A nanobody against a LuxR family regulator from Hydrotalea

The target was a LuxR family two component transcriptional regulator from Hydrotalea, or possibly one domain of it. The site consisted mostly of loops, with some helix and a little strand.

Target sequence: MQTFLLADDHPILRKGIRNILENTGKYKILAEFNNGKALIDFIISKNQFPDFVLLDLKMPILNGYETSEILLKKYPTIKIIIFSMFIDLKEINYLLKLGISGFIQKNLEPEELLENIEKIHQNQKILCINGMNEVNKFINKSYNFSEREKELLRYCASELTYKEIADKMGISPKTVDKYREDLFKKLSVHSRVGLALYALQVGLFMF

Starting nanobody sequence: DVQLVESGGGLVQPGGSLRLSCAASESNLGAYPVAWYRQGPGEQRELVAVIRNPISIKYADSVKGRFTISRDNAKNMVYLLMSNLRPEDTAVYYCNRGQNSPWGQGTQVTVSS

Predicted complex (target, then binder):
Amino acid sequence: MQTFLLADDHPILRKGIRNILENTGKYKILAEFNNGKALIDFIISKNQFPDFVLLDLKMPILNGYETSEILLKKYPTIKIIIFSMFIDLKEINYLLKLGISGFIQKNLEPEELLENIEKIHQNQKILCINGMNEVNKFINKSYNFSEREKELLRYCASELTYKEIADKMGISPKTVDKYREDLFKKLSVHSRVGLALYALQVGLFMF
Amino acid sequence: DVQLVESGGGLVQPGGSLRLSCAASESNLGAYPVAWYRQGPGEQRELVAVIRNPISIKYADSVKGRFTISRDNAKNMVYLLMSNLRPEDTAVYYCNRGQNSPWGQGTQVTVSS
């Protein structure tokens, strides 16, 4: 029986998550909170360590970013899953650098939530975001990337334009276009966002 | 039910290397973040390294570039490769996967000429 603490400031959503998880007989929600401070205070006061913490990002008092930072610093082995409606590559990169175990977009169906929690638990998936199905298929494949290809992948999640990326890499913009098109084919993705999500998923650009 | 056992310590000269092992007798250790800690004489236990998933590894500043944490899921093992050892690395080393898990006996690492 695996245990959760849950923090989200939407009461109906929290009840839905509890029902989904507990109805499996595999998970138990130890406590629910509407903010990160109450969750942290519970862990400290009860000296009780959950198997997982499921956190919303937007909450009063302490948000999910602040809560994650405090928990991971104090409890290096805690497993944090972020559960959020919004996708921002810069914020996801920050959370991954902090050491979260997974990120789940809130728009998933109940069975997808359960499947994604299990895959995160087994280290088979980190980012559970709509439009990542093709990227997730490649996480278990070994690809040989040149150092230039790795460098381009690392820049794709930045705010730099391709021209600025070319300047940083010391090559022509035409050469960057060539690397980009080769990566599109190799990874079966169709956009810079797809390249950036792949890079995040495999840890290539954890600045 | 998770029992972690540390091994691989010993006496080594400065500049030497050791590989510590963290084993679990049951269940999938690979599904959990695992951390190495150390405790020197009269000191508090301090974090050395943590591996959370293949892309999330962190080290204490004092060991960056010298120590490498790794995981072998097929063998259900976590390793700490310690290189370029210094006398201040002398400590009992522990691995742990969470606050609810009991501490093991640890493995002694002694760095002296």

Every structure and every effect on binding described here was computed, not measured. Numbering runs sequentially along each chain and follows no antibody scheme.

At the start, the binder's CDR1 backbone hydrogen bonded to target Lys79 and Asn123. Binder Leu47 and Val50 rested against target Pro76, whose backbone accepted a hydrogen bond from Arg52 in CDR2, while CDR3 lay against target Phe49 and Tyr75. Each trial altered the current lead, initially this design.

Upon swapping serine 56 to threonine and glycine 98 to phenylalanine in trial 1, the complex was predicted to form far less readily. Ser56 in CDR2 had grazed target Leu96 and Gly99, and Gly98 in CDR3 had grazed target Thr77. The variant could not be placed reliably. Added bulk may have crowded the interface, though neither swap was tested alone.

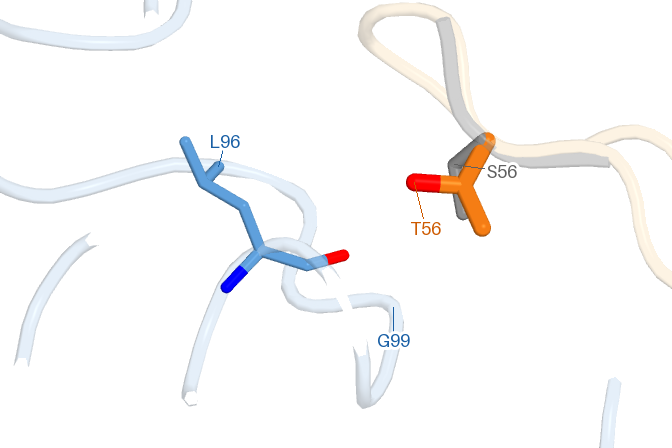
Serine 56 to threonine, overlaid on the earlier pose, with the old side chain gray, the new one orange and target Leu96 and Gly99 blue. The close-ups each come from a single predicted structure, whose polar contacts are dashed; the text goes by what most predictions agree on, which may be fewer bonds.

The thing to know about trial 2, serine 56 to glutamate with asparagine 96 to leucine, is that it greatly weakened the predicted interaction. Like Ser56, binder Asn96 had made only marginal contact, in its case with target Thr77. Such light contacts did not explain why no dependable pose emerged, and the starting design stayed.

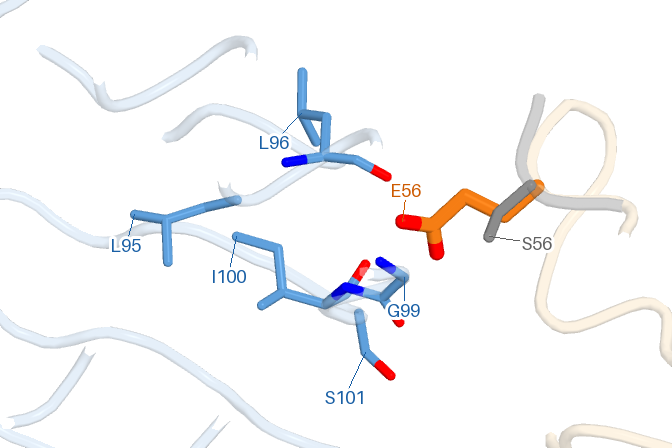
Serine 56 to glutamate, overlaid on the earlier pose near target Leu96, Gly99 and Ser101.

In trial 3, the predicted affinity of the proline 33 to asparagine and alanine 35 to valine variant increased. In CDR1, Pro33 had leaned on target Thr77 and Lys79. Asn33 still met Thr77 and hydrogen bonded to the backbone of Thr77 and Ile78, which a proline ring cannot do. Val35 pressed against target Pro76 and Thr77, where alanine had hardly reached Thr77. Either swap could have helped, and both entered the current lead.

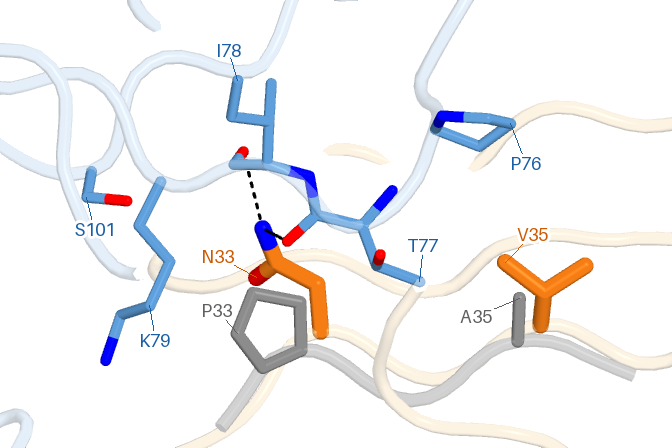
Proline 33 to asparagine and alanine 35 to valine, with target Pro76, Thr77, Ile78 and Lys79.

Consider lysine 58 to aspartate, trial 4. Relative to the current lead, predicted affinity was raised, and the swap was kept. At the edge of CDR2, Lys58 had brushed target Lys97 and Leu98, whereas Asp58 brushed only Leu98. Reversing a positive charge near Lys97 plausibly relieved repulsion. Binder Asn53 also gained a hydrogen bond to target Asn123.

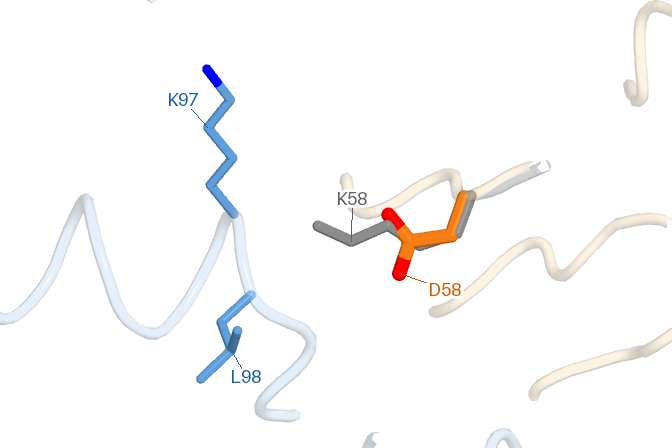
Lysine 58 to aspartate, with target Lys97 and Leu98.

With alanine 31 to valine and glutamine 99 to tyrosine in trial 5, predicted binding weakened sharply. Val31 kept CDR1's backbone bond to target Lys79 and reached Gln122. Tyr99 kept CDR3's contacts with target Phe49 and Tyr75, adding Pro76 and a bond to the Lys74 backbone. However, binder Tyr32 left target His121, binder Ile55 left target Leu96, and binder Ser56 lost its bond to the target's Lys97 backbone. The local gains apparently cost the fit elsewhere, and the pair was dropped.

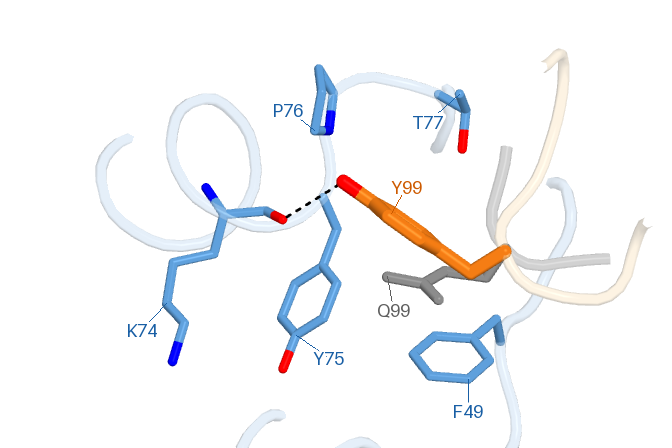
Glutamine 99 to tyrosine, with target Phe49, Lys74, Tyr75 and Pro76.

Upon swapping tyrosine 32 to alanine, arginine 52 to lysine and proline 54 to lysine in trial 6, the modelled complex formed far less readily. The binder shifted, and Ala32 met target Asn123, whereas Tyr32 had lain on His121. Lys52 retained arginine's bond to the target backbone at Leu98 but not at Pro76. Pro54 had nestled against target Leu96, Ser101 and Ile126, while Lys54 found no lasting partner, perhaps because that largely nonpolar patch suits a charge poorly.

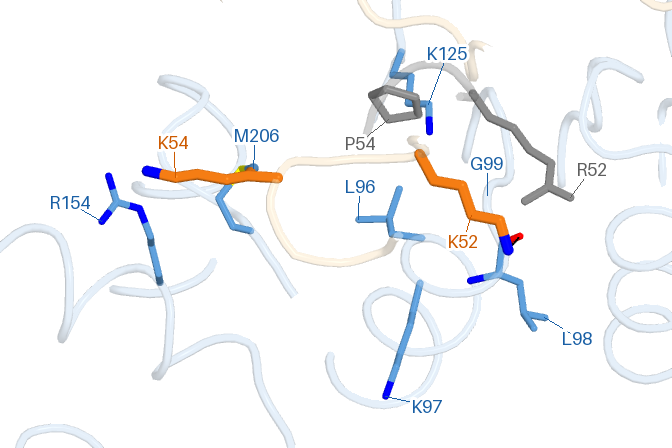
Arginine 52 to lysine and proline 54 to lysine, with target Leu96, Leu98, Gly99 and Lys125.

The thing to know about trial 7, alanine 31 to valine, asparagine 53 to leucine and asparagine 96 to glutamine, is that it left the predicted interaction much weaker. Lacking an amide side chain, Leu53 gave up the hydrogen bond to target Asn123, and its backbone bonded to target Lys125. Position 31 lost its bond to target Lys79 and only skimmed Asn123, while Gln96 made no consistent contact. Losses reached every CDR, suggesting a broadly disturbed fit.

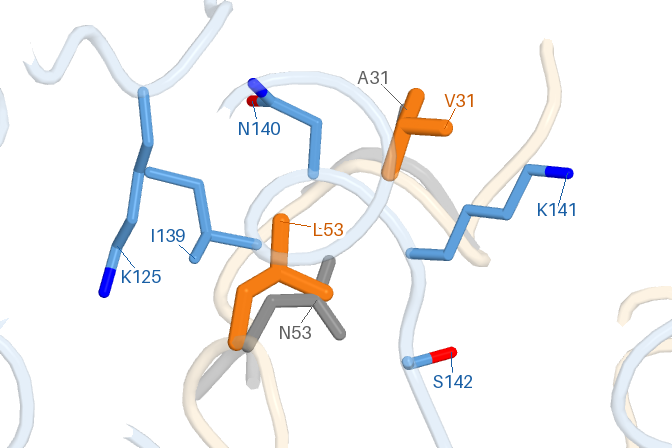
Asparagine 53 to leucine and alanine 31 to valine, with the old binder overlaid on the new pose near target Lys125, Ile139 and Asn140.

In trial 8, the variant combining asparagine 33 to aspartate, valine 35 to glutamine and valine 50 to methionine fell steeply in predicted affinity. It had no trustworthy pose. Aspartate cannot donate side-chain hydrogen bonds to the target backbone as asparagine can, and longer side chains may not have fitted where the valines had met target Thr77 and Pro76.

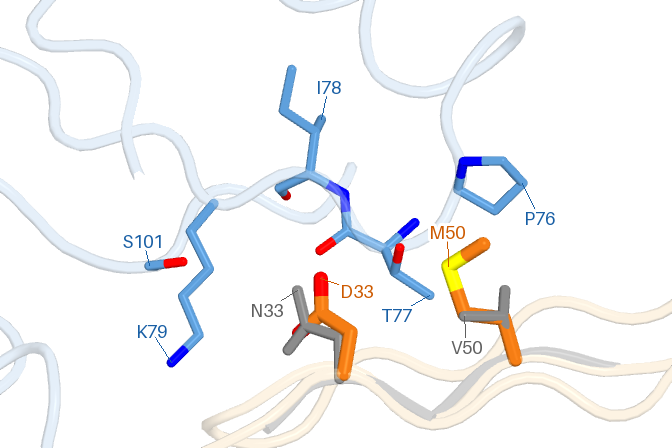
Asparagine 33 to aspartate and valine 50 to methionine, overlaid on the earlier pose near target Pro76, Thr77 and Ile78.

Consider trial 9: alanine 31 to valine, valine 35 back to alanine and isoleucine 57 to arginine. Predicted affinity was raised, and this became the current lead. Val31 preserved the backbone bond to target Lys79 and added packing against His121 and Gln122. Ala35 loosened the contact with target Thr77, and position 57 had no stable contact before or after. Valine's extra nonpolar surface at 31 may have helped, but it was never isolated and had also appeared in trials 5 and 7, so any benefit seemed to depend on its company.

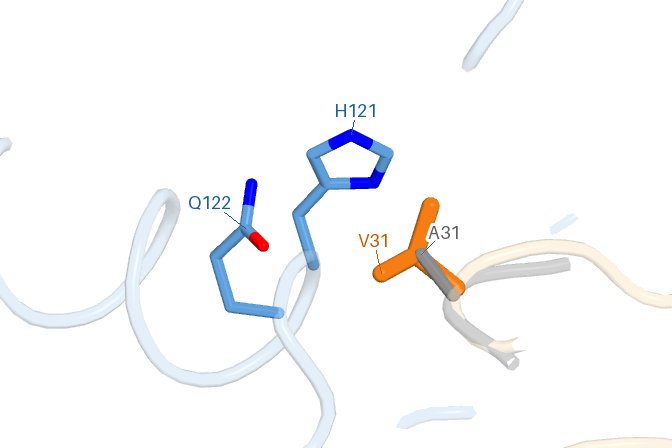
Alanine 31 to valine, with target His121 and Gln122.

With arginine 52 to phenylalanine, proline 54 to tyrosine and glycine 98 to aspartate in trial 10, predicted binding weakened greatly. No reliable pose remained. In the current lead, Arg52 bonded to the target backbone at Leu72, Pro76 and Leu98, which a phenyl ring cannot do. A bulky tyrosine by target Leu96 or a charge by target Thr77 may have added to the cost.

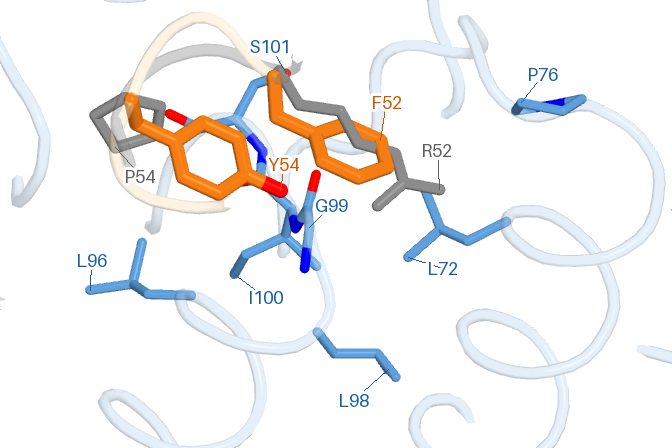
Proline 54 to tyrosine and arginine 52 to phenylalanine, overlaid on the earlier pose near target Leu72, Pro76, Leu96 and Leu98.

Upon swapping valine 34 to arginine and asparagine 53 to tyrosine in trial 11, the complex was expected to form much less readily. Val34 had scarcely met target Thr77, Asn53 had rested on target Asn123, and the variant's placement was uncertain. The position occupied by Val34 usually faces a nanobody's core, so arginine might have disrupted the support beneath CDR1.

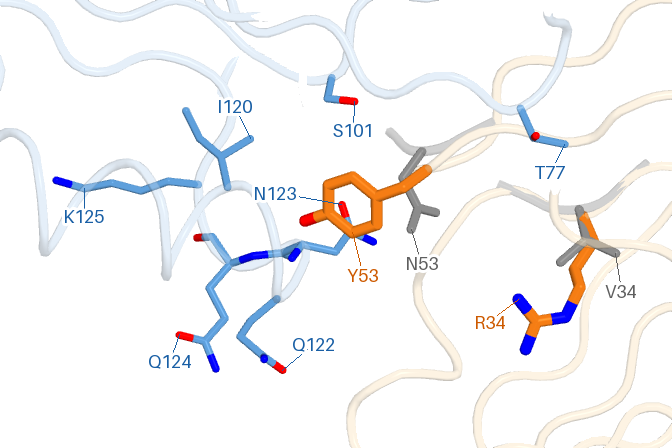
Asparagine 53 to tyrosine and valine 34 to arginine, overlaid on the earlier pose near target Thr77, Gln122 and Asn123.

The thing to know about arginine 52 to tyrosine, trial 12, is that it severely weakened the predicted interaction. This swap alone left the binder without a credible pose. A hydroxyl on a rigid ring probably could not replace a guanidinium group bridging the carbonyls of target Leu72, Pro76 and Leu98.

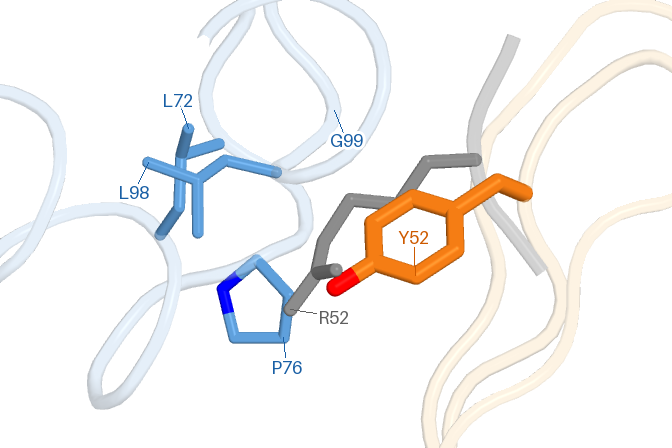
Arginine 52 to tyrosine, with target Leu72, Pro76, Leu98 and Gly99.

In trial 13, the proline 54 to aspartate variant's predicted affinity decreased sharply. Proline's packing against target Leu96, Ser101 and Ile126 vanished, and the binder moved, taking Val31 away from target Lys79, His121 and Gln122. New contacts, including a Val31 backbone bond to target Asn123, did not compensate. Proline likely supplied both a compact nonpolar surface and a restraint on the shape of CDR2.

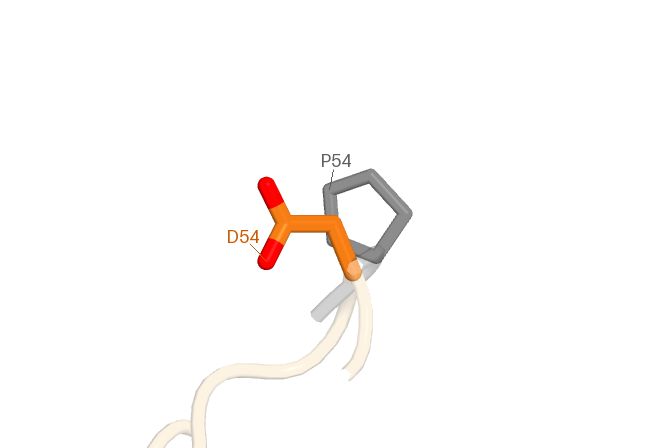
Proline 54 to aspartate, with the old binder overlaid on the new pose and no target residue near enough to draw.

Consider arginine 52 to phenylalanine by itself, trial 14. Predicted affinity was far lower than the current lead's, and the pose was unresolved. This part of trial 10 was thus damaging on its own, presumably because hydrophobic bulk near target Leu72 could not stand in for hydrogen bonds.

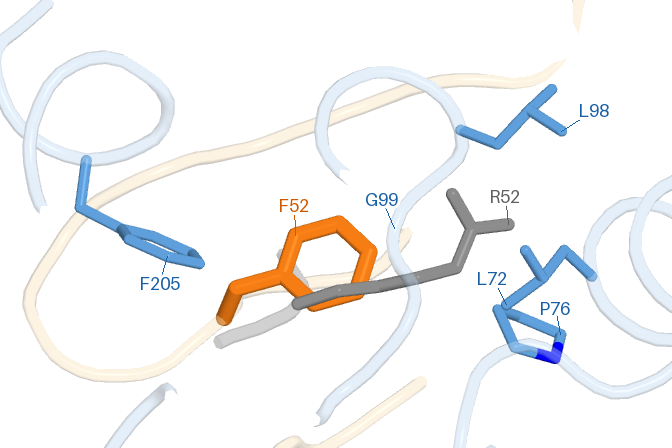
Arginine 52 to phenylalanine, with target Leu72, Pro76, Leu98 and Phe205.

With arginine 52 to lysine in trial 15, predicted binding weakened drastically. The binder could not be placed with confidence despite keeping its charge. Lysine is shorter and has a compact amino tip, so arginine's reach and broad, flat array of donors were probably what suited the target carbonyls.

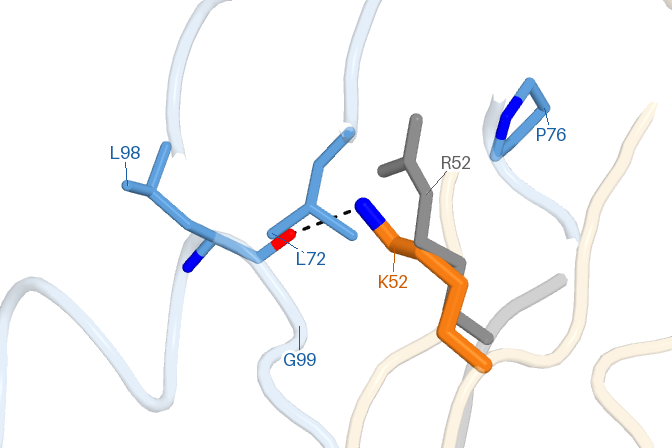
Arginine 52 to lysine, with target Leu72, Pro76, Leu98 and Gly99.

Upon swapping asparagine 33 to leucine and valine 50 to proline in trial 16, the modelled complex formed far less readily, with no clear pose. Leucine could not reproduce asparagine's bonds to the backbone of target Thr77 and Ile78. Proline may also have distorted the binder strand that had held Val50 against target Pro76.

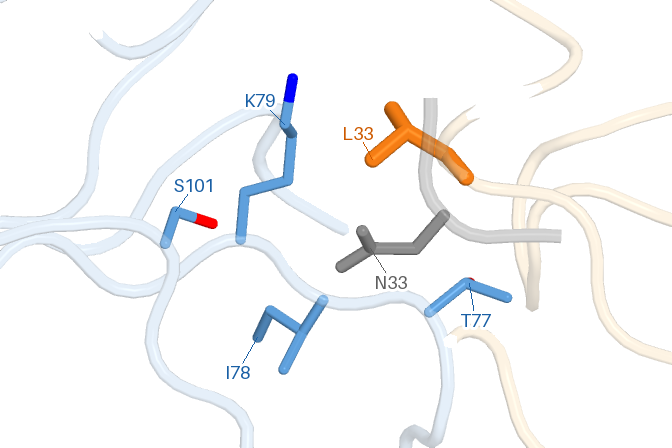
Asparagine 33 to leucine, overlaid on the earlier pose near target Thr77, Ile78 and Lys79.

The thing to know about arginine 52 to serine, trial 17, is that it made the predicted interaction far weaker. No convincing pose was found. Serine can donate a hydrogen bond, but was presumably too short to reach the target backbone that arginine had engaged.

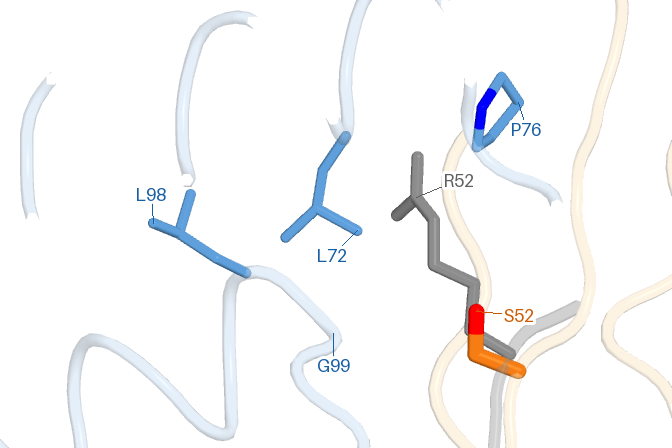
Arginine 52 to serine, with target Leu72, Pro76, Leu98 and Gly99.

In trial 18, the arginine 52 to valine variant's predicted affinity decreased greatly, and its pose was again uncertain. Valine offered neither side-chain donors nor, probably, the length to lie against target Leu72 and Gly99.

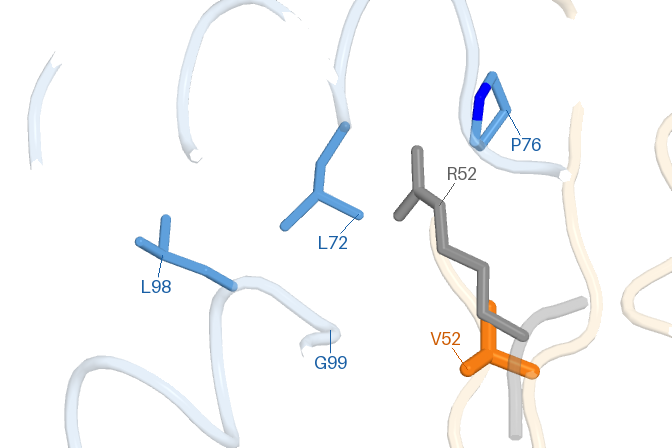
Arginine 52 to valine, with target Leu72, Pro76, Leu98 and Gly99.

The best design came from trial 9. It carried alanine 31 to valine, proline 33 to asparagine, isoleucine 57 to arginine and lysine 58 to aspartate. Its interface was confidently modelled, and its predicted binding was far better than at the start.

Final sequence: DVQLVESGGGLVQPGGSLRLSCAASESNLGVYNVAWYRQGPGEQRELVAVIRNPISRDYADSVKGRFTISRDNAKNMVYLLMSNLRPEDTAVYYCNRGQNSPWGQGTQVTVSS

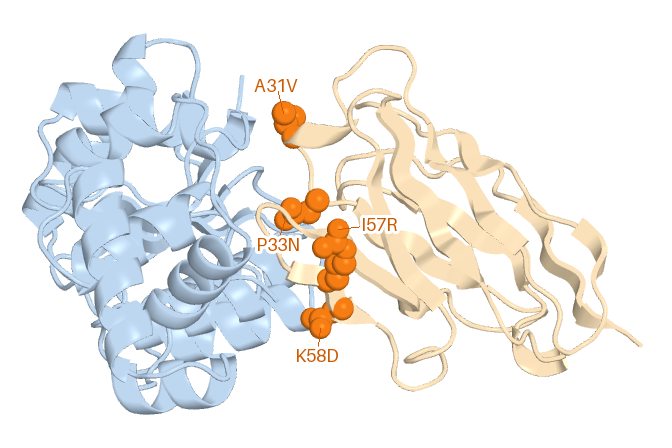
The final complex, with the target pale blue, the binder pale orange and side chains that differ from the start as orange spheres.

Against this target, the predictions favored hydrogen bond donors aimed at exposed backbone. The clearest case was binder Arg52, facing target Leu72, Pro76 and Leu98. Binder Asn33 played a similar part at target Thr77 and Ile78, though it was never tested alone. Around these, the predictions favored compact nonpolar residues: Pro54 against target Leu96 and Ile126 and, less certainly, Val50 against target Pro76 and Val31 against target His121 and Gln122. They preferred aspartate to lysine at binder position 58, and the best design retained polar Asn53, Ser56, Gln99 and Asn100. They argued against replacing Arg52, even with lysine, against a charge at position 54 and, on the evidence of combined swaps, against added bulk that gains local contacts while unseating neighboring loops.